# Antibody mutations against a Roadblock/LAMTOR2 domain

The target was a Roadblock/LAMTOR2 domain-containing protein from Comamonadaceae.

Target sequence: MNLSPHLTLLAEKTLETLMEQVRGAVSAVLSTADGFDVASRADDAAQGARLAAMASSIAAICTVIGEESQIGEHHSIAIESKTGYVVMVHVTHPANPLILNLVADKTAVLAQMIYFAKQTASQLSEAWA

Starting Fv, with heavy (H:) and light (L:) chains each numbered sequentially: VH: QVQLKESGPGLVAPSQSLSITCTVSGFSLTDYDVHWVRQPPGKGLEWLGVIWSEGVLDYNSALMSRLSINRDNSKSQVFLKLNSLQTDDTAIYYCARGDEESPFYFHYWGQGTLVTVSA VL: DIQMTQSPASLSASVGETVTITCRASENVSYRLAWYQHKQGKSPQLLVYNAKSLAEGVPSRFSGSGSGTQFSLKINSLQPEDFGSYYCQHAMLLSFTFGGGTKLEIK

Structure prediction before any mutation:
């Protein structure tokens, strides 16, 4: 699935706003569930595409874990690592489900990352509805 | 083959309006965005605005009070109108389009049309 | 609006030299930046898109680099046909502002 160029730039503006709200934000990528980047704020276009593919794989595994564990569909995914955090949230789109992936360094507050990522996902979903 | 060609009035008096037509071939206006760019003599390139494939418009904020873009999809034409002309609106006017792989950047350009604003 | 500051405004160099032109954005434009070459009497030509990707048919002596607010165009082994003006352009915030340009003259 591809957004039109116009919608792509609108989404990238929204990703920029998200990154400004999150201390230490490194990248933000909006992708399809099958791993294609739709919009990105990353070091380069190739990094955006790689992050999209990885987010797809992680989300798919988390869906299976939720089913096997009988806890249902995940609302968000958070990864805490030695030097930073990754947060992924669902974004509703009429044509395709999307994934918002946000990366930040250790200066970020994880709870704030989750809050702003969910808020951004809701804004994107409402803009397309 | 993708082609764009601008056609304009050549010479226009100040305070009048400028109208330029971009005639396209090799693609549908409902599938691709078309941008307008100008270059005043001895100066740099200036982006004027865009008509998105959906029909939405965005303009250079410095010119938006005087500028309008429209299209006729059945005639494969995009129109630029600039009102209240001043002599510093003298420029070569281009229409341009992106590629499928790089849609935000201007891979295809028309040849340009010179418009001179002079009394 | 995002302002694009290009430097230098003009540059003289000899054939065979390597030159670098820089572009600074007033706000983060990620990788959404292009470079164009514009010669008098011709339409502009896209050289680089998405900061680093060469457009079809552009010689490999051209290369783009940078991300965020700082970008460069590098021309290795300058050729006589490389003279002209060069412009950066961002594609962010639904606007497509060009830098002020760099005029490259061959000594």
């Amino acid at each position: 699935m591809n957004l039109s160029p116009h919608l792509t730039l609108l989404a990238e503006k929204t990703l920029e706003t998200l990154m400004e709200q999150v201390r230490g934000a490194v990248s933000a990528v909006l992708s399809t569930a099958d791993g294609f980047d739709v919009a990105s704020r990353a070091d380069d276009a190739a990094q955006g595409a790689r992050l999209a593919a990885m987010a797809s794989s992680i989300a798919a595994i988390c869906t299976v874990i939720g089913e096997e564990s009988q806890i249902g569909e995940h609302h968000s995914i958070a990864i805490e690592s030695k030097t930073g955090y990754v947060v992924m949230v669902h974004v509703t789109h009429p044509a395709n489900p999307l994934i918002l992936n946000l990366v930040a360094d250790k200066t970020a507050v994880l709870a704030q990352m989750i809050y702003f990522a969910k808020q951004t996902a809701s804004q994107l979903s409402e803009a397309w509805a | 083959q993708v082609q764009l060609k601008e056609s304009g009035p050549g010479l226009v008096a100040p305070s009048q309006s400028l109208s330029i037509t971009c005639t396209v071939s090799g693609f549908s206006l409902t599938d691709y965005d078309v941008h307008w760019v100008r270059q005043p003599p001895g100066k740099g390139l200036e982006w004027l605005g865009v008509i998105w494939s959906e029909g939405v418009l965005d303009y250079n904020s410095a010119l938006m009070s005087r500028l309008s873009i429209n299209r006729d999809n059945s005639k494969s034409q995009v129109f630029l109108k600039l009102n209240s002309l001043q002599t510093d609106d003298t420029a070569i006017y281009y229409c341009a389009r992106g590629d499928e792989e790089s849609p935000f950047y201007f891979h295809y350009w028309g040849q340009g049309t010179l418009v001179t604003v002079s009394a | 609006d995002i302002q694009m500051t290009q430097s230098p405004a003009s540059l003289s160099a000899s054939v065979g030299e390597t030159v670098t032109i820089t572009c600074r954005a007033s706000e983060n434009v990620s990788y959404r930046l292009a470079w164009y070459q514009h010669k008098q009497g011709k339409s502009p030509q896209l050289l680089v898109y998405n900061a680093k990707s060469l457009a079809e048919g552009v010689p490999s002596r051209f290369s783009g680099s940078g991300s965020g607010t700082q970008f460069s165009l590098k021309i290795n082994s300058l050729q006589p046909e490389d003279f002209g003006s060069y412009y950066c352009q961002h594609a962010m915030l639904l606007s497509f502002t060009f830098g002020g340009g760099t005029k490259l003259e061959i000594k």

All structures and binding changes here were computed, and none was measured in the lab.

## CDR-L1, CDR-L3 and CDR-H3

Binding under L:p.Asn28Gln + L:p.Ala91Ser was predicted to be impaired relative to the starting template. L:Asn28 had made a backbone hydrogen bond to target Arg41, whereas glutamine only grazed Arg41 and Glu16. L:Ser91, like alanine, hardly reached target Leu9. The lost bond may explain the drop, but neither mutation was tested alone.

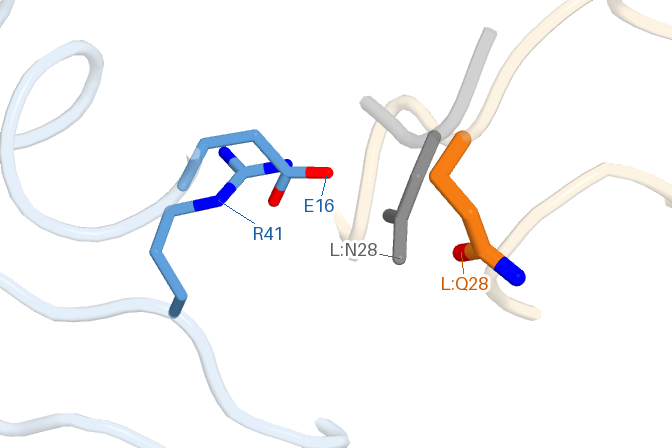
L:p.Asn28Gln near target Glu16 and Arg41, with the old side chain gray, the new one orange and target residues blue. In every panel, a dashed line is a polar contact in that particular model; the text follows the consensus of the predictions, so the two can differ.

The H:p.Phe104Leu + L:p.Ala91Val mutant was predicted to be affinity-enhancing and became the template, the best design so far. H:Leu104 kept phenylalanine's packing against target Pro5 and Leu9 but gave up Thr8, while L:Val91 made fuller contact with Leu9. Aliphatic side chains plausibly suited this hydrophobic helix face, although the credit belonged to the pair.

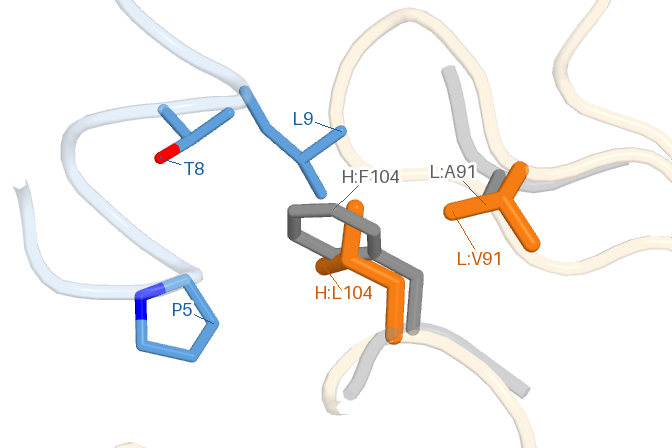
H:p.Phe104Leu + L:p.Ala91Val beside target Pro5, Thr8 and Leu9.

Against the new template, H:p.Leu104Arg lost heavily on predicted affinity. Leucine had rested on target Pro5 and Leu9, and with arginine the complex could not be placed reliably. Burying a charge against those nonpolar residues was probably costly.

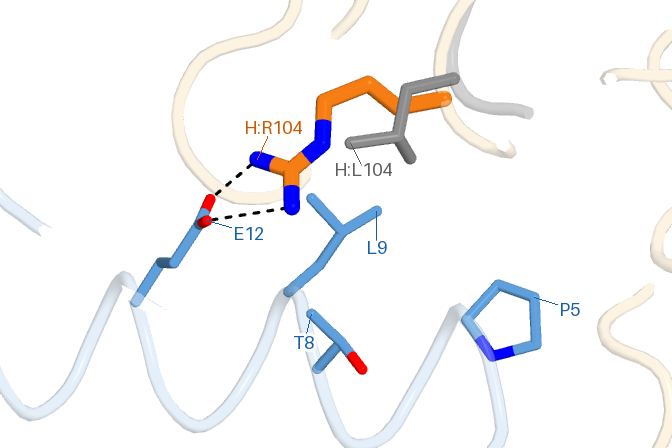
H:p.Leu104Arg with target Pro5, Thr8, Leu9 and Glu12.

Modelled binding under L:p.Tyr31Gly was severely impaired. L:Tyr31, in CDR-L1, had hydrogen-bonded to target Ser40 and lain against Asp44 and Ala45. Glycine offered neither ring nor hydroxyl, and no dependable binding mode emerged.

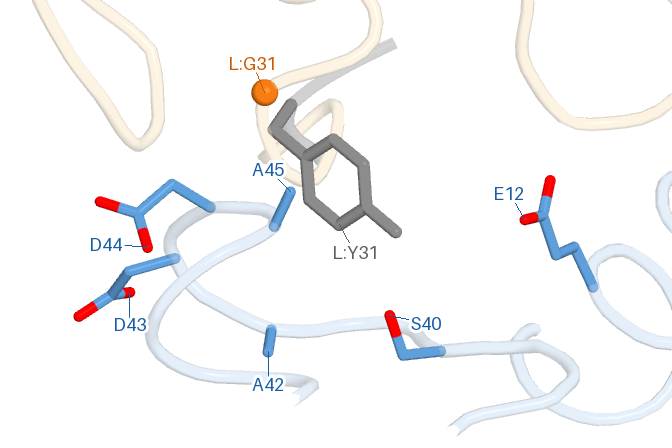
L:p.Tyr31Gly with target Glu12, Ser40 and Ala42 through Ala45.

## CDR-H2 and CDR-L1

The H:p.Val56Ile mutant was computed to be roughly affinity-neutral, so the template kept valine. Both side chains leaned on target His6, and the extra carbon apparently added little.

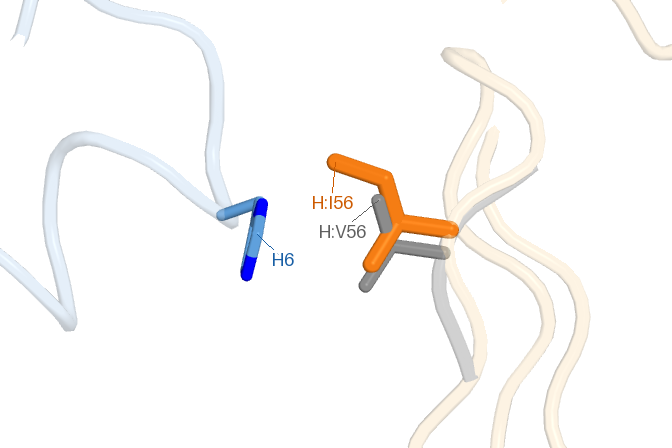
H:p.Val56Ile beside target His6.

The H:p.Glu54Tyr variant fell far behind the template on predicted affinity. Glutamate had hydrogen-bonded to target Ser4, just before the helix. Tyrosine instead bonded to and packed against His6, and L:Val91 lost its packing on target Leu9. The bulky ring may have shifted how the antibody sat on the helix.

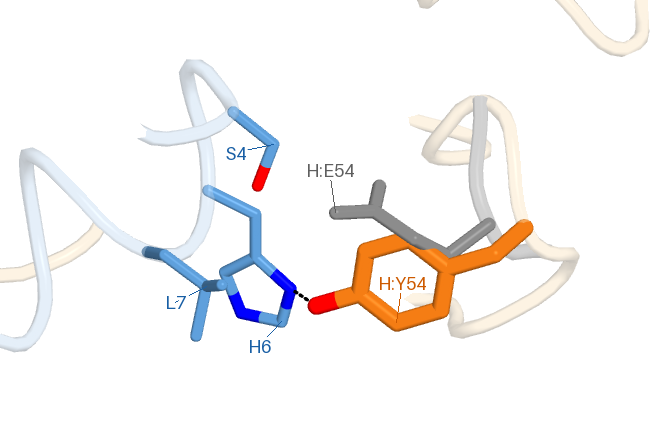
H:p.Glu54Tyr near target Ser4, His6 and Leu7.

Predicted binding under L:p.Tyr31His was sharply weakened, and the model found no convincing arrangement. Histidine is aromatic and can hydrogen-bond, but it was perhaps too short to reach target Ser40 while covering Asp44 and Ala45 as tyrosine had.

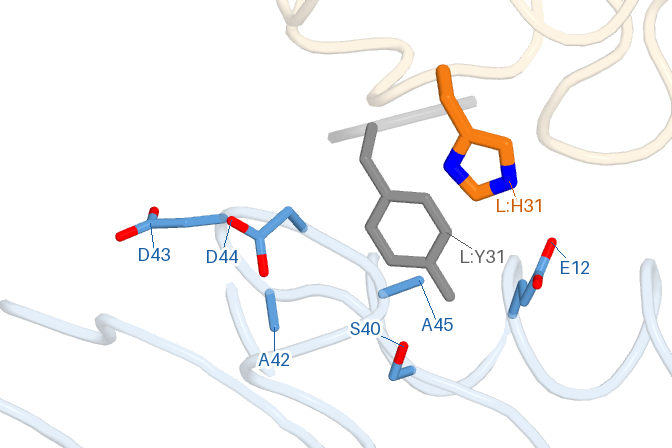
L:p.Tyr31His with target Glu12, Ser40 and Ala42 through Ala45.

The H:p.Leu104Phe + L:p.Tyr31Val mutant was predicted to be strongly affinity-reducing, with no trustworthy docking. It restored the original phenylalanine where leucine had met target Pro5 and Leu9, and removed the tyrosine that bonded to Ser40. Since the starting design had accommodated H:Phe104, and other L:Tyr31 replacements had fared badly alone, valine was the likelier cause.

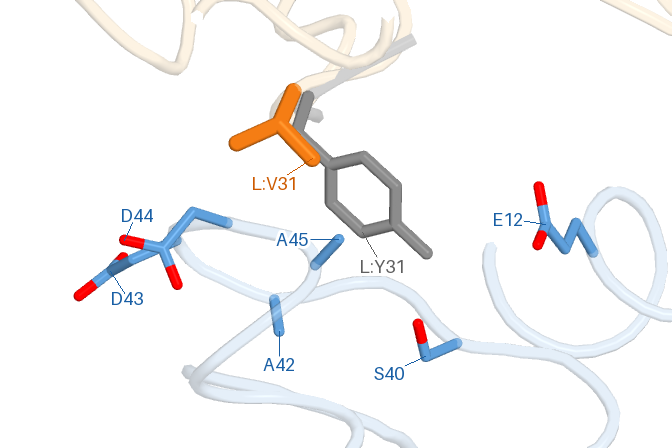
L:p.Tyr31Val, overlaid on the earlier design's pose, with target Glu12, Ser40 and Ala42 through Ala45.

## Along the target's N-terminal helix

Against the template, L:p.Leu93Ala won on predicted affinity and was carried forward. This CDR-L3 leucine had pressed against target Lys13, which alanine only brushed. The contacts did not explain the gain, though a smaller side chain might have let the loop settle more comfortably.

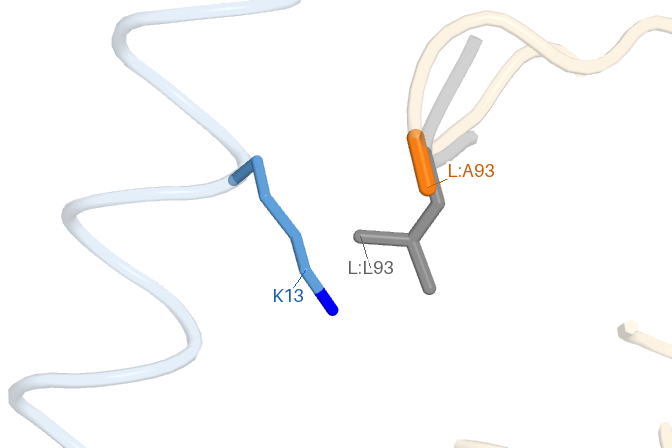
L:p.Leu93Ala beside target Lys13.

Binding under H:p.Leu104Tyr was expected to be greatly impaired. Tyrosine covered target Pro5 and Leu9, as leucine had, and added Thr8. L:Ala93 also gained packing on target Lys13, and L:Leu94 on His6. Extra contact therefore did not mean a better design, perhaps because the hydroxyl was poorly accommodated in a nonpolar site.

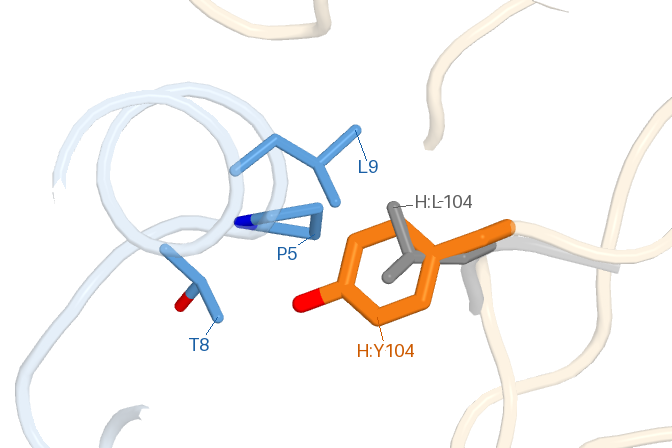
H:p.Leu104Tyr with target Pro5, Thr8 and Leu9.

The H:p.Trp52His mutant was modelled as strongly affinity-reducing. The CDR-H2 tryptophan had spanned target Pro5, His6 and Leu9, but histidine retained only His6. The smaller, more polar ring probably left the hydrophobic patch poorly covered.

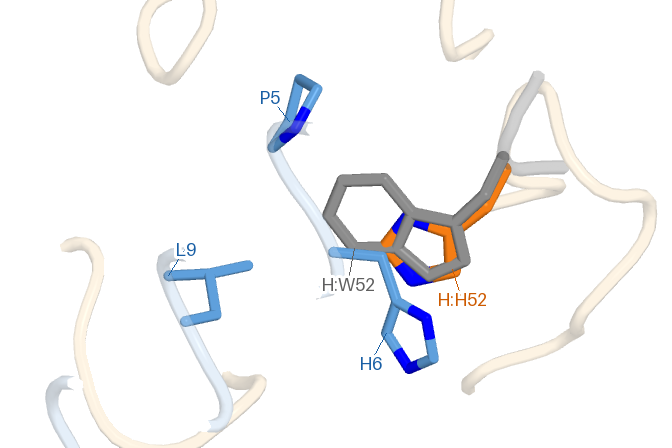
H:p.Trp52His with target Pro5, His6 and Leu9.

The H:p.Leu104His variant lost to the template by a wide margin on computed affinity. Histidine preserved the packing on target Pro5 and Leu9 and added a hydrogen bond to the Pro5 backbone. Elsewhere, H:Glu54 picked up contact with target His6, and L:Tyr31 with Ala42. Those gains could not account for the result, which, alongside arginine and tyrosine, suggested that polar groups were unwelcome here.

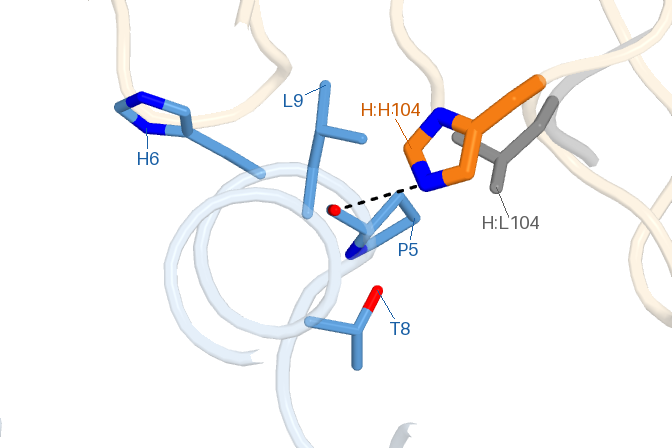
H:p.Leu104His with target Pro5, His6, Thr8 and Leu9.

Predicted binding under H:p.Asp58Met + L:p.Leu94Gly was badly impaired, and the complex had no reliable geometry. H:Asp58 had only skimmed target His6, whereas L:Leu94 had nestled against Leu9 and Leu10. Losing that hydrophobic contact and loosening CDR-L3 seemed the likelier problem, but the mutations were not separated.

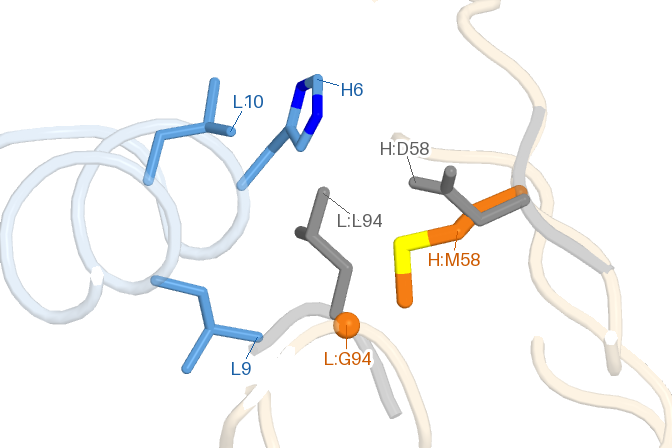
L:p.Leu94Gly + H:p.Asp58Met, overlaid on the earlier design's pose, near target His6, Leu9 and Leu10.

## The light chain around target Arg41 and Asp44

The L:p.Asn50Ser + L:p.Lys52Arg mutant, in CDR-L2, was predicted to be severely affinity-reducing. Serine lost asparagine's faint contact with target Ala45, while arginine kept lysine's salt bridge to Asp44 and also packed against it. However, L:Asn28 lost its hydrogen bond to target Arg41, L:Ser30 its packing on Arg41, and framework L:Ser67 its bond to the Asp43 backbone. The pair apparently disturbed the surrounding network despite conserving charge.

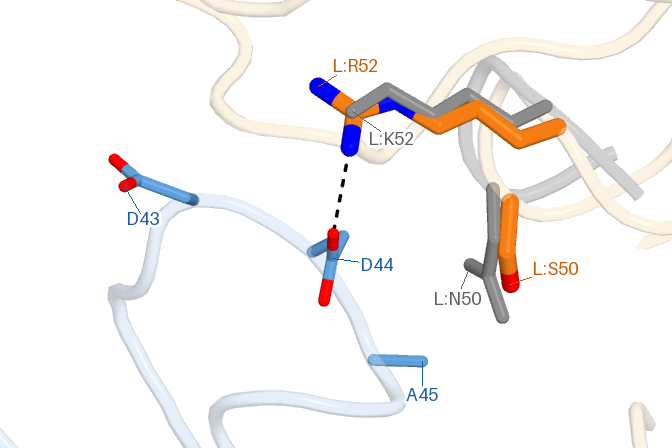
L:p.Lys52Arg + L:p.Asn50Ser beside target Asp43, Asp44 and Ala45.

Against the template, L:p.Met92Phe came out ahead on predicted affinity and was adopted. In that template, methionine had made only glancing contact with target Glu12, Glu16 and Arg41. Phenylalanine packed against Lys13, Glu16 and Arg41, linking helix and strand. Its rigid ring plausibly fitted well against the hydrocarbon portions of those charged side chains.

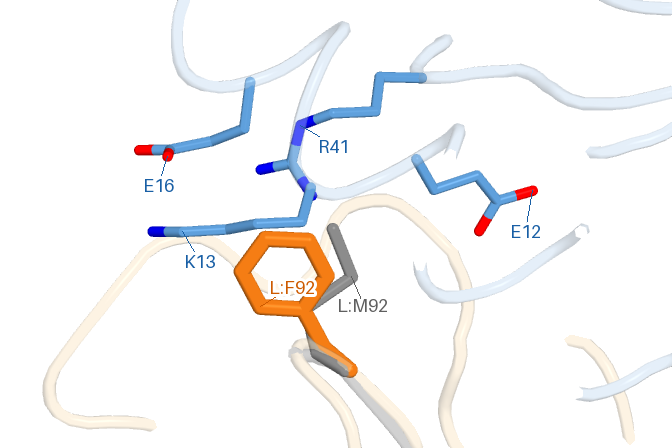
L:p.Met92Phe among target Glu12, Lys13, Glu16 and Arg41.

Modelled binding under L:p.Tyr31Phe + L:p.Arg32Tyr was drastically impaired, leaving the antibody's placement uncertain. Phenylalanine lacked the hydroxyl for bonding to target Ser40, and tyrosine could not replace arginine's salt bridge to Glu12. Either loss could have mattered, so this design did not establish the value of the hydroxyl alone.

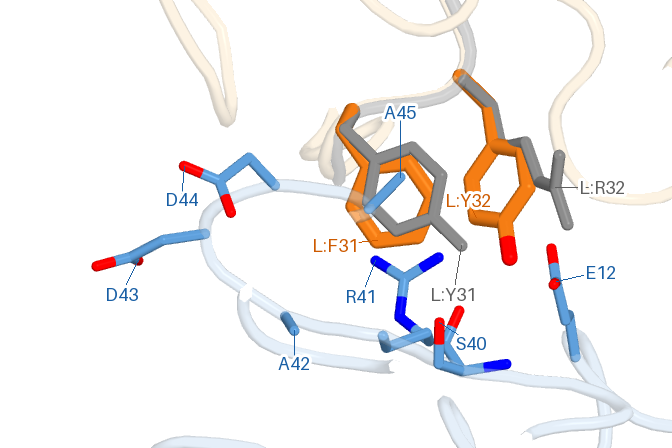
L:p.Tyr31Phe + L:p.Arg32Tyr, overlaid on the earlier design's pose, with target Glu12 and Ser40 through Ala45.

## The whole interface

The best design carried H:p.Phe104Leu + L:p.Ala91Val + L:p.Met92Phe + L:p.Leu93Ala. It was predicted to bind far better than the starting antibody, with a confidently modelled interface.

Its sequence: VH: QVQLKESGPGLVAPSQSLSITCTVSGFSLTDYDVHWVRQPPGKGLEWLGVIWSEGVLDYNSALMSRLSINRDNSKSQVFLKLNSLQTDDTAIYYCARGDEESPLYFHYWGQGTLVTVSA VL: DIQMTQSPASLSASVGETVTITCRASENVSYRLAWYQHKQGKSPQLLVYNAKSLAEGVPSRFSGSGSGTQFSLKINSLQPEDFGSYYCQHVFALSFTFGGGTKLEIK

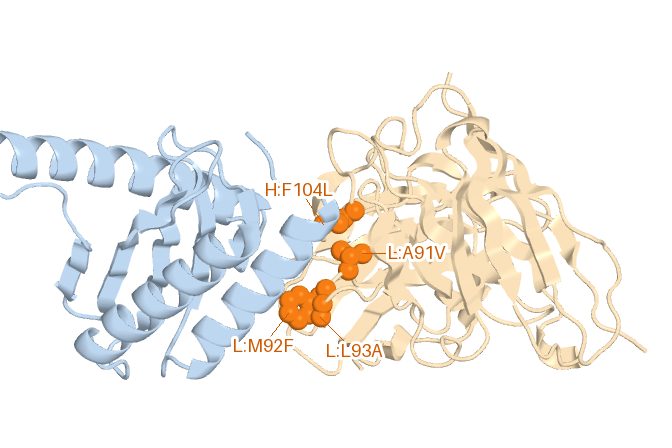
The complete complex, with the target pale blue, the binder pale orange and side chains that differ from the start as orange spheres.

The predictions favored nonpolar cover for the helix face around target Pro5, His6, Leu9 and Leu10. That came from a broad ring at H:Trp52, leucines at H:104 and L:94, and valine or isoleucine at H:56, supported by H:Pro103 and the unvaried L:Phe96. L:Val91 arrived together with H:Leu104, but its packing on Leu9 was not evident in the best design. Farther along the helix, the predictions preferred a small residue at L:93 and an aromatic one at L:92, facing target Lys13, Glu16 and Arg41.

Around that core, they favored keeping the original polar partners: H:Glu54 for target Ser4, L:Tyr31 for Ser40, L:Arg32 for Glu12, L:Lys52 for Asp44, and L:Asn28, L:Ser30 and L:Ser67 for Arg41 through Asp43. Of these, only H:Glu54 and L:Tyr31 were tested individually.

The changes to avoid, on these predictions, were polar or charged side chains at H:104, a smaller polar ring at H:52, a bulky tyrosine at H:54 and the replacement of L:Tyr31. New contacts counted for little when they put polar groups on the hydrophobic face or came at the expense of established interactions.